How does a binder get a grip on a patch of protein that mixes oily rings with charged groups? The rings favor being covered, while the charges give up their water only at a price. This site on thioredoxin from Enterobacterales has both, and the binder facing it is a nanobody. All the structures and outcomes here come from computation, so read them as plausible predictions that no experiment has checked.

Target: MAEMKDYSENNFHEVEWEEGISVVRFHAPWCPPCRSSSDVFEKFAEGLDASVHAGRVNTDTAPALAVRYEIWGLPTVIMFRDGQEVKRINGVKSLSVYRNAFEKI

Starting nanobody: QVKLEESGGGLVQAGGSLRLSCAASGSTVIFSMMGWFRQAPGKEREFVADIHFDDGATYYADSVKGRFTIYRDNYKNTVYLQMNSLKPEDTAVYYCNAKALETGKIYWGQGTQVTVSS

Co-folded model of the target and the binder:
Amino acid sequence: MAEMKDYSENNFHEVEWEEGISVVRFHAPWCPPCRSSSDVFEKFAEGLDASVHAGRVNTDTAPALAVRYEIWGLPTVIMFRDGQEVKRINGVKSLSVYRNAFEKI
Amino acid sequence: QVKLEESGGGLVQAGGSLRLSCAASGSTVIFSMMGWFRQAPGKEREFVADIHFDDGATYYADSVKGRFTIYRDNYKNTVYLQMNSLKPEDTAVYYCNAKALETGKIYWGQGTQVTVSS
């Protein structure tokens, strides 16, 4: 079961330099869709193998990451393979959307 | 074939300085970032520093902040790690890495030994 990690500008190298799969949710405290939909992403992450790095980024405390990954709306989920963005899911989505996207990467 | 070559390692007394260099050779590949990791015997490889080529941003492990500086050559795929105020716990093999801009592929060097004597 993958454990949800809080990423910041200081530890995002764990995603960017890592071989394998990372799934990252960008959010902010002022974002009501982010708060109301966080449980869906958490359920998705709980179903992932322990080798998958799952986490979240608070764009208020990590603005350089929001700029770098061009985060224009929240929530946004990005899936990485070997540190490279391979899938981006904007907005509130169902569990099946996340699972289907993950299976295709 | 892309090849990363580290240099500048060696033996130094605690409190001393070393500068590591990493040059990419045999390559027309453009990198989006380059960095340094290190591995001490019996320990897992750990992040030291990286530099992003698009905006020049640098990031450091907490254990080296204020002592180490990463910077690049403006004209080629070369990065340096200036290591000041070295401590015995900095003893490790230092590996350079680089990430290709177009493909995202990560390349690793063979490593250079840094030994800091007390």
């Amino acid at each position: 079961m993958a454990e949800m990690k809080d990423y910041s500008e200081n530890n995002f190298h764990e995603v960017e330099w890592e071989e394998g799969i990372s799934v990252v949710r960008f959010h902010a405290p002022w974002c009501p869709p982010c708060r109301s939909s966080s449980d869906v992403f958490e359920k998705f992450a709980e179903g992932l193998d322990a080798s998958v790095h799952a986490g979240r980024v608070n764009t208020d405390t990590a603005p350089a990451l929001a700029v770098r990954y061009e985060i224009w709306g929240l929530p946004t989920v990005i899936m990485f393979r070997d540190g490279q963005e391979v899938k981006r899911i904007n907005g509130v989505k169902s569990l099946s959307v996340y699972r289907n996207a993950f299976e295709k990467i | 074939q892309v090849k990363l070559e580290e240099s500048g390692g060696g033996l130094v007394q605690a409190g001393g300085s070393l500068r590591l260099s990493c040059a990419a050779s045999g390559s027309t590949v453009i990198f989006s970032m380059m960095g340094w990791f290190r591995q001490a015997p019996g320990k897992e490889r750990e992040f030291v520093a990286d530099i992003h080529f698009d905006d020049g941003a640098t990031y450091y492990a907490d254990s080296v902040k204020g002592r180490f500086t990463i910077y690049r050559d403006n004209y080629k795929n070369t990065v340096y790690l200036q290591m000041n105020s070295l401590k015995p716990e900095d003893t490790a093999v230092y590996y350079c890495n680089a990430k290709a801009l177009e493909t995202g592929k990560i390349y690793w060097g063979q490593g250079t030994q840094v030994t800091v004597s007390s």

Residues are numbered sequentially along each chain, with no antibody numbering scheme. At the start, the nanobody's three binding loops (CDR1 to CDR3) and its framework gather around target Trp17, with further contacts to target Glu9, His13, Glu16, Arg68 and Gly83. Each round makes one swap in the working design, the best version so far, and is judged against it.

What happens if we swap Leu101 to Thr? This CDR3 leucine only grazes target Gln84.

Result: Predicted binding is about the same, and Leu101 stays. Threonine makes the same glancing contact, so trading an oily side chain for a small polar one probably matters little at this edge.

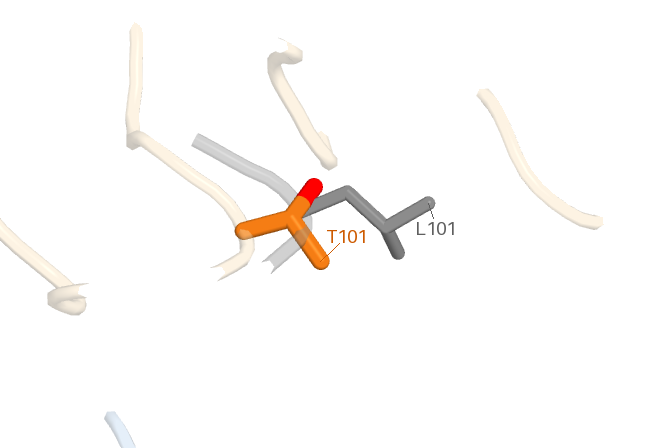
Leu101 to Thr, with the old side chain gray and the new one orange; target residues, blue in close-ups, are too distant to appear here. These views use one predicted model apiece and draw its polar contacts as dashes; some don't hold up in repeat predictions, and the text doesn't count them.

What about Ala57 to Ser in CDR2, where the alanine brushes target Arg68?

Result: The modelled interaction holds level, so the working design keeps alanine. Serine does form a hydrogen bond to Arg68, but that bond may be worth no more than the bonds to water it replaces.

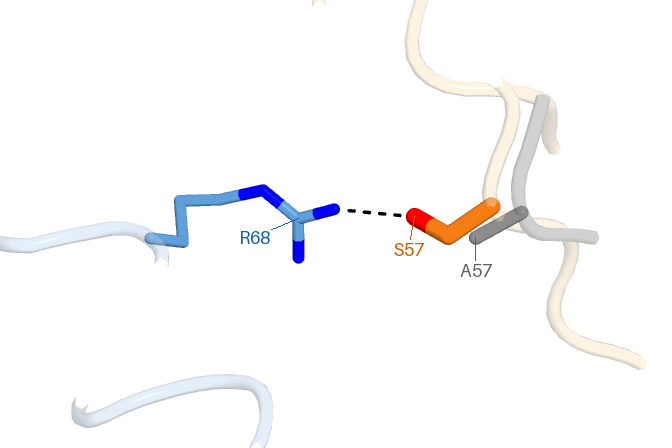
Ala57 to Ser, beside target Arg68.

How does the design respond to Asn97 to Arg? The asparagine, in CDR3, rests against target Trp17.

Result: Predicted affinity hardly moves, and Asn97 remains. Arginine still lies against Trp17 and adds a hydrogen bond to its backbone. The cost of confining a long, charged side chain could cancel that gain.

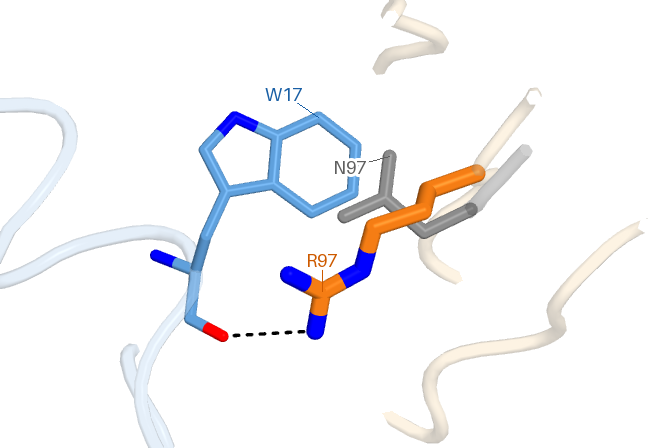
Asn97 to Arg, with target Trp17.

What does Tyr59 to Arg do? This CDR2 tyrosine leans on target Glu9 and hydrogen-bonds to target Arg68.

Result: The modelled interaction gets stronger, and Arg59 enters the working design. The arginine lies against target His13 and forms a salt bridge, a pairing of opposite charges, with target Glu16. Binder Asp50 also stops crowding Glu16 with its own negative charge. The better charge balance probably outweighs two apparent costs: Arg59 sits near the positive target Arg68, and binder Lys99 loses its packing against target Gly83.

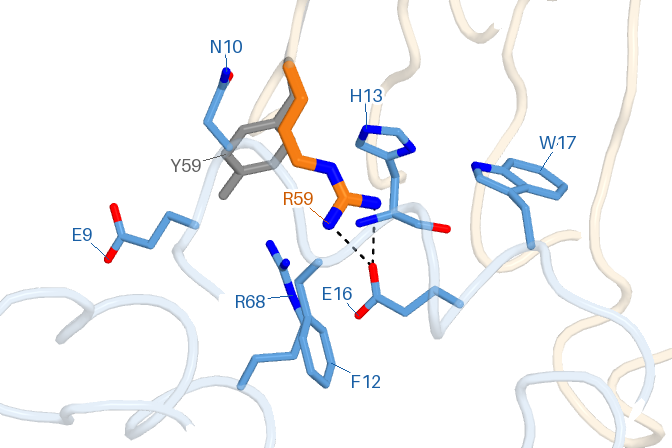
Tyr59 to Arg, among target residues including Glu9, His13, Glu16 and Arg68.

What follows from Asp50 to Met? The CDR2 aspartate both touches target Trp17 and hydrogen-bonds to it.

Result: There is no real change in predicted binding, so Asp50 is retained. Methionine gives up the hydrogen bond and settles against target Glu16 and Trp17. Among other shifts, binder Asp54 gains a salt bridge to target Arg68, while binder Lys99 loses its bond to the backbone of target Gly83. Gains and losses appear to balance.

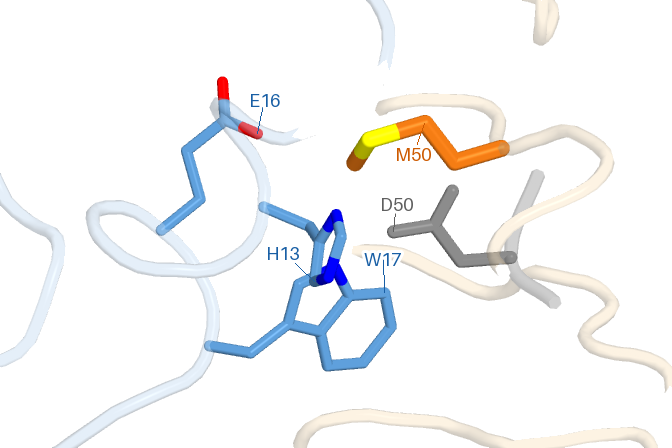
Asp50 to Met, with target His13, Glu16 and Trp17.

How does Arg59 to His play out? In the working design, the arginine touches target His13, pairs with target Glu16 and sits near target Arg68.

Result: Predicted affinity is lower, and Arg59 stays. Histidine merely skims target Glu9. Shorter and mostly uncharged, it loses the salt bridge, and binder Asp50 is again close to Glu16, which together probably explain the decline.

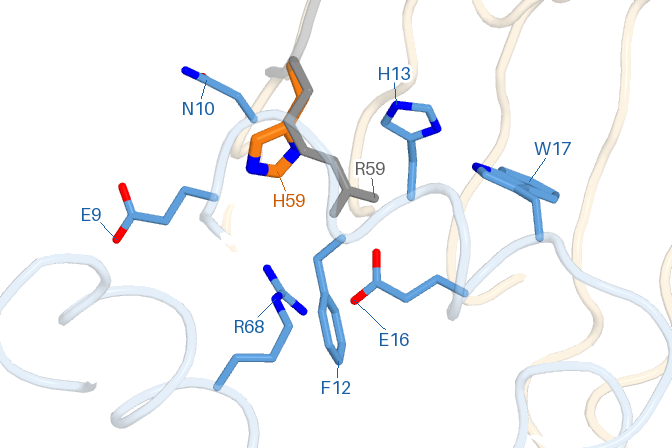
Arg59 to His, near target Glu9, His13, Glu16 and Arg68.

What comes of Gly104 to Pro in CDR3? The glycine has only faint contact with target Asp82 and Gln84.

Result: The swap is predicted to destabilize the complex and is dropped. Proline does press against Gln84, but its ring restricts the backbone, perhaps ruling out a loop shape that glycine adopts easily.

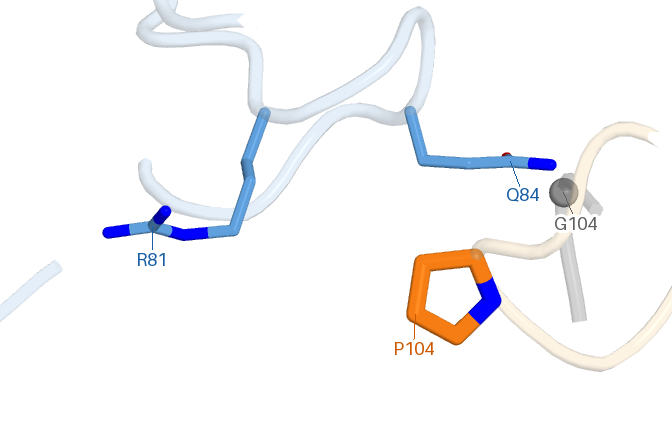
Gly104 to Pro, with target Arg81 and Gln84.

What if we swap Asp50 to Gln? The aspartate's contacts are still its packing and hydrogen bond with target Trp17.

Result: Predicted binding is weaker, so aspartate keeps its place. Glutamine hydrogen-bonds to both target Glu16 and Trp17, and new contacts appear elsewhere, although binder Arg59 comes away from target His13. That same loss accompanied methionine without a net penalty, so the contacts do not readily explain this outcome.

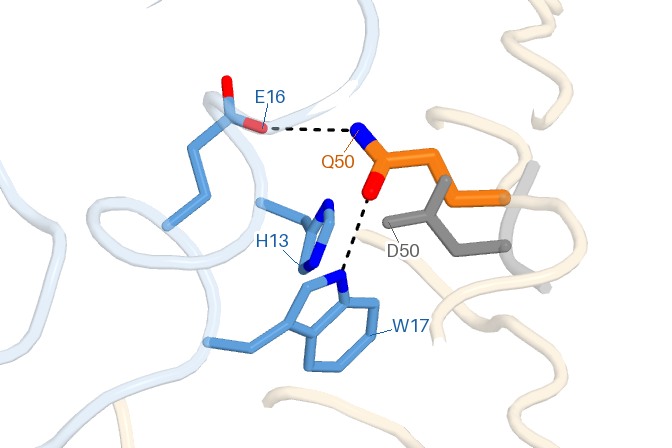
Asp50 to Gln, beside target His13, Glu16 and Trp17.

Where does Arg59 to Gln lead? It replaces the side chain that lies on target His13 and bridges to target Glu16.

Result: The modelled interaction gets weaker, and the working design keeps arginine. Glutamine reaches Glu16 with a neutral hydrogen bond, and the like charges of binder Asp50 and target Glu16 are close once more. With tyrosine, histidine and glutamine all trailing arginine, positive charge looks like the useful feature here.

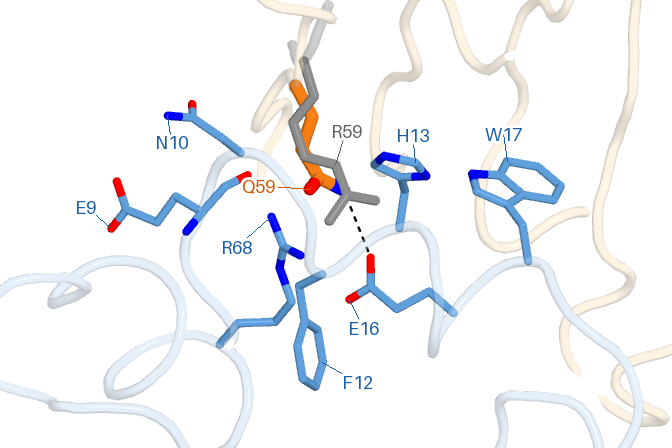
Arg59 to Gln, among target residues including His13, Glu16 and Arg68.

What is the effect of Glu102 to Asp? This CDR3 glutamate just reaches target Gln84.

Result: Predicted affinity is essentially unchanged, and Glu102 remains. The shorter aspartate has no lasting contact with the target, and a hydrogen bond from binder His52 to target Arg68 disappears. Position 102 seems to contribute little with either acid.

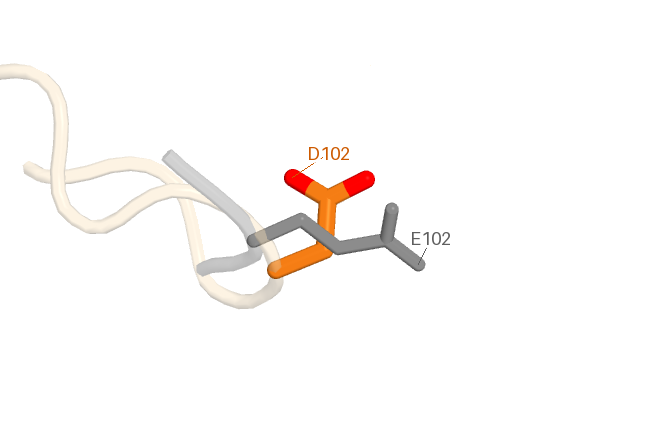
Glu102 to Asp, with no target residue near enough to draw.

How does Lys99 to Ser fare? The CDR3 lysine lies along target Trp17 and hydrogen-bonds to the backbone of target Glu16 and Gly83.

Result: Predicted binding is far weaker, and Lys99 stays. The variant cannot be placed reliably on the target, so its contacts are unknown. Lysine offers a hydrocarbon stem for the ring and a charged tip for backbone oxygens, and serine is probably too short to do either job.

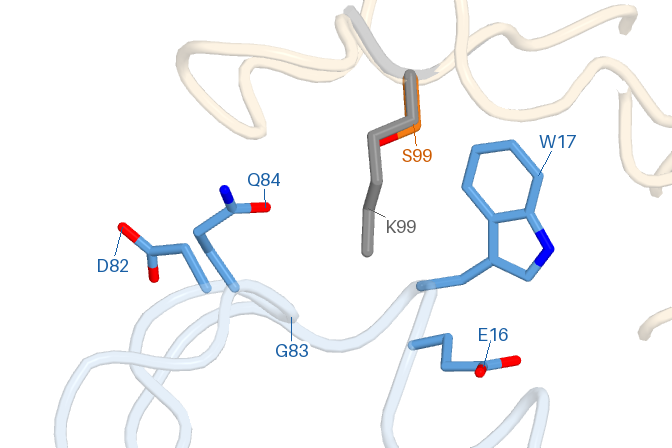
Lys99 to Ser, with the variant laid onto the earlier design's pose near target Glu16, Trp17 and Gly83.

What about Met34 to Tyr in CDR1? The methionine has only marginal contact with target Trp17.

Result: Predicted affinity drops, and the swap is set aside. Tyrosine's contact with Trp17 is just as marginal, so the interface offers no explanation. The bulky ring might disturb the nanobody's own packing.

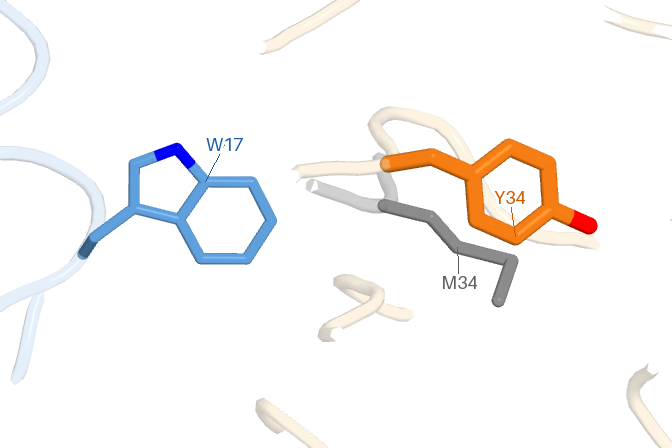
Met34 to Tyr, with target Trp17.

What happens with Ile106 to Asn? This CDR3 isoleucine sits against target Trp17.

Result: The swap is predicted to stabilize the complex, and Asn106 joins Arg59 in the working design. Asparagine keeps the Trp17 contact and adds hydrogen bonds to the backbone of target Glu16 and Asp82. Binder Lys99 now also rests on Glu16, and binder Arg59 is no longer close to target Arg68. The likely advantage is that one small polar residue ties together two separate stretches of the target while still covering the ring.

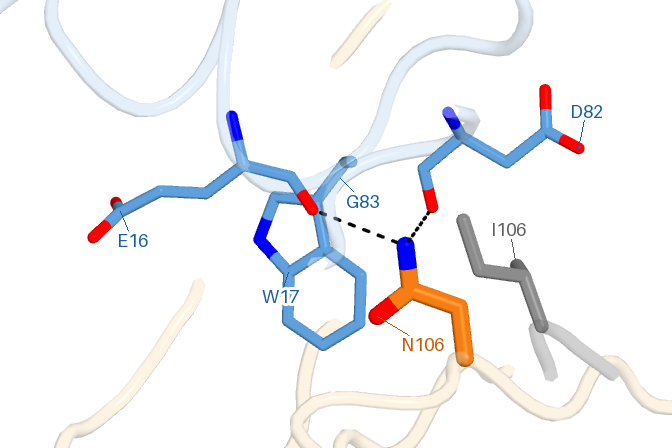
Ile106 to Asn, with target Glu16, Trp17, Asp82 and Gly83.

What does Thr103 to His bring? The threonine, in CDR3, uses its backbone to hydrogen-bond with target Gln84.

Result: The modelled interaction gets much weaker, so Thr103 is kept. Histidine only brushes Gln84, the backbone bond is gone, and binder Lys99 loses its packing on target Glu16. Threonine's side chain may help hold the loop where its backbone can meet the target.

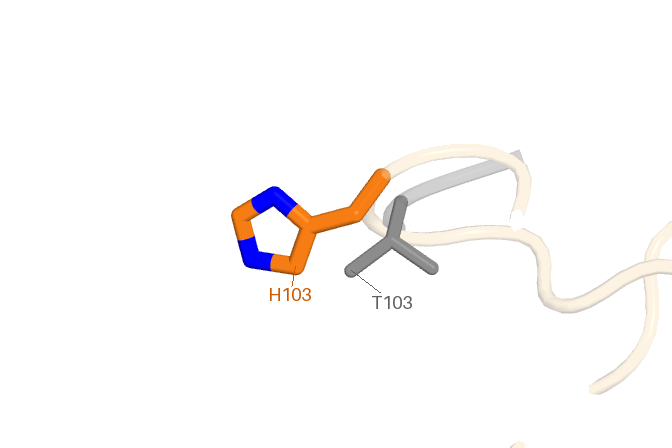
Thr103 to His, with the old binder laid onto the new pose and no target residue close enough to draw.

How about Gly35 to Asn? This CDR1 glycine lies just within reach of target Trp17.

Result: Predicted affinity is far lower, and glycine stays. No trustworthy bound arrangement emerges for the variant. One possibility is that having no side chain here leaves room for Trp17 and the binder residues around it, room that asparagine would take up.

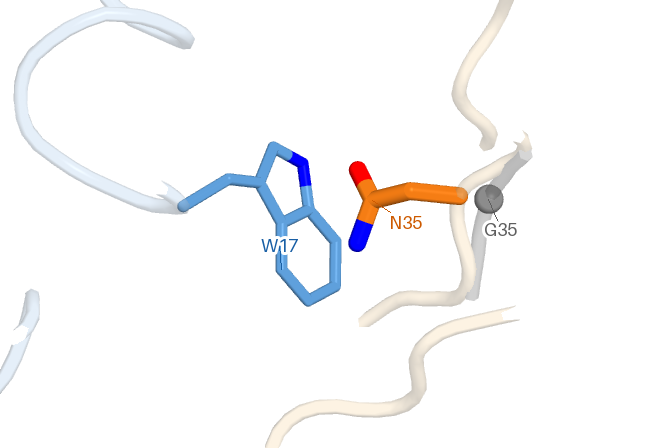
Gly35 to Asn, with the variant laid onto the earlier design's pose beside target Trp17.

What happens when we swap Met33 to Lys? The CDR1 methionine lies across target Glu16 and Trp17.

Result: Predicted binding weakens sharply, and Met33 remains. The variant's placement is too uncertain for its contacts to be read. Although lysine might seem a natural partner for Glu16, this spot probably needs an uncharged, oily surface against the tryptophan.

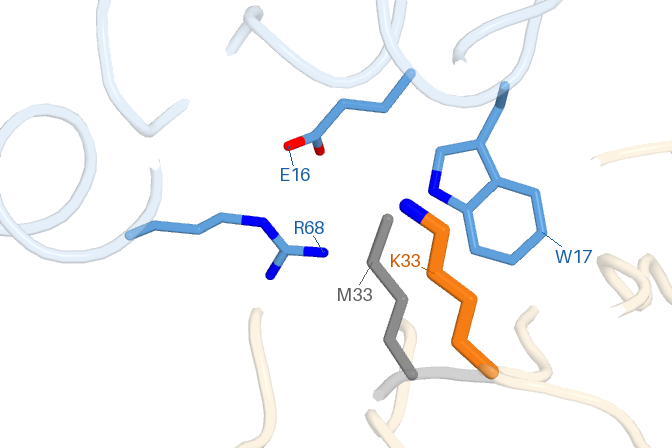
Met33 to Lys, with target Glu16, Trp17 and Arg68.

How does Thr103 to Val turn out? Valine has a methyl in place of the hydroxyl of this threonine, whose backbone bonds to target Gln84.

Result: The swap is predicted to destabilize the complex greatly and is not kept. Valine scarcely meets Gln84, though the backbone of binder Leu101 picks up a bond to it. Among other rearrangements, binder Lys99 trades its bond to target Gly83 for one to target Asp82, and binder Phe47 loses contact with target Trp17. Since both histidine and the similarly shaped valine fall far short, threonine's hydroxyl may be what organizes the loop.

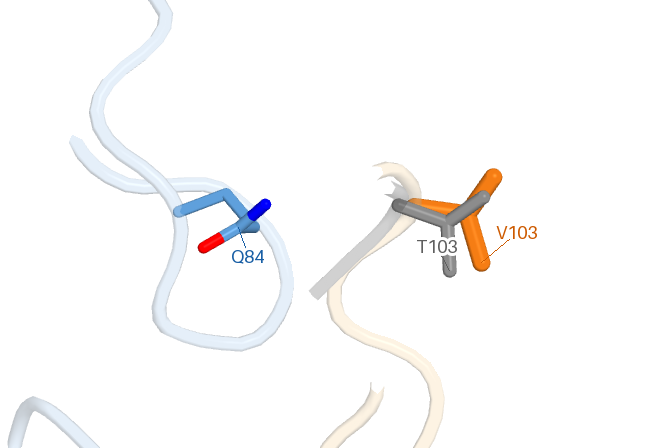
Thr103 to Val near target Gln84, with the old binder laid onto the new pose.

What follows from Gly104 to Trp? In the current working design, the glycine lightly touches target Gly83 and Gln84.

Result: Predicted affinity is lower, so Gly104 stays. Tryptophan covers both residues, and binder Asn106 gains hydrogen bonds to target Glu19 and the Trp17 backbone. However, binder Phe47 parts from Trp17, and binder Lys99 loses its packing on target Glu16 and shifts a bond from target Gly83 to Asp82. Extra contact at the rim seems to come at the expense of the center.

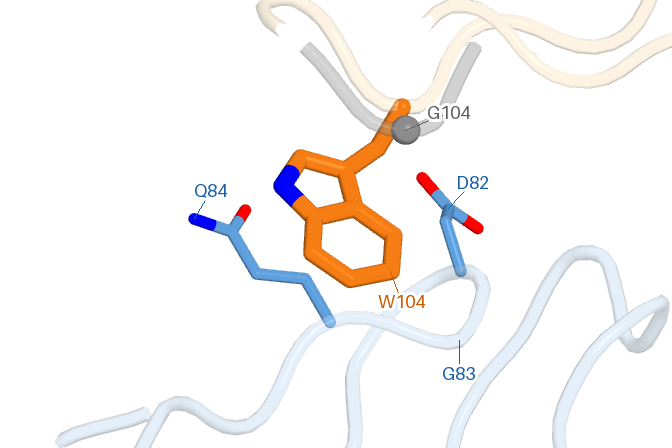
Gly104 to Trp near target Asp82, Gly83 and Gln84, with the old binder laid onto the new pose.

What does Gly104 to Ser do? It puts a small polar side chain where glycine skims target Gly83 and Gln84.

Result: The modelled interaction gets far weaker, and glycine is retained. Serine nestles against target Asp82 and Gln84 and hydrogen-bonds to the latter, while binder Phe47 loses touch with target Trp17. These contacts do not explain why serine costs more than tryptophan. With proline also unfavorable, glycine's backbone freedom may matter more than its size.

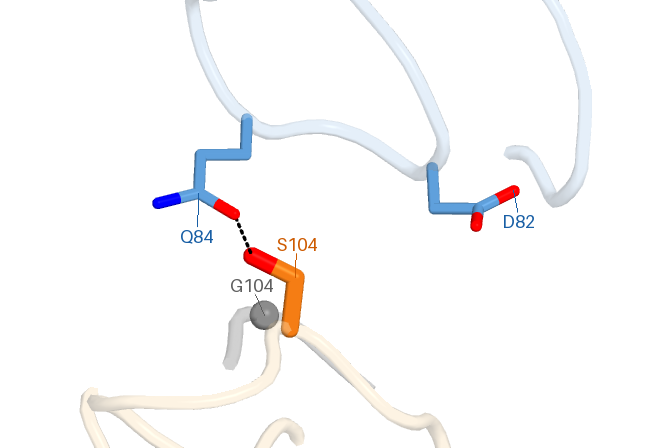
Gly104 to Ser near target Asp82 and Gln84, with the old binder laid onto the new pose.

The best design overall carries Tyr59 to Arg and Ile106 to Asn. Its predicted binding is far stronger than that of the starting nanobody, though confidence in the modelled interface is only moderate.

Final nanobody: QVKLEESGGGLVQAGGSLRLSCAASGSTVIFSMMGWFRQAPGKEREFVADIHFDDGATRYADSVKGRFTIYRDNYKNTVYLQMNSLKPEDTAVYYCNAKALETGKNYWGQGTQVTVSS

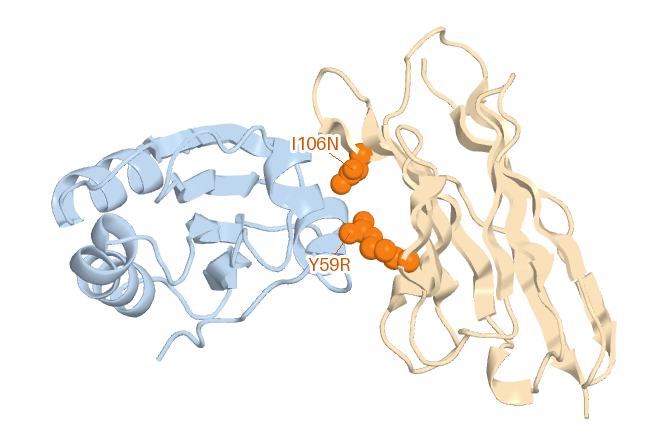
The whole final complex, with the target pale blue, the binder pale orange and the side chains that differ from the start as orange spheres.

So what does this target want from a binder? The predictions favor a snug enclosure for target Trp17, built from binder Met33, Phe37, Phe47, Asn97, Lys99 and Asn106, with a hydrogen bond from Asp50. Within it, they favor an oily side chain at 33, a long lysine at 99 and a small amide at 106, the last two bonding to the target's backbone. Alongside, the charges are matched: binder Arg59 pairs with target Glu16, and binder Asp54 and Asp55, neither tested by a swap, pair with target Arg68.

The predictions also favor keeping binder Gly35, Thr103 and Gly104, probably for space and loop shape. They argue against removing the charge at 59, shortening 99, or placing lysine at 33, tyrosine at 34 or glutamine at 50. An added contact is no guarantee of higher predicted affinity: the favored swaps supply a partner for a target charge or backbone group while leaving Trp17 well covered.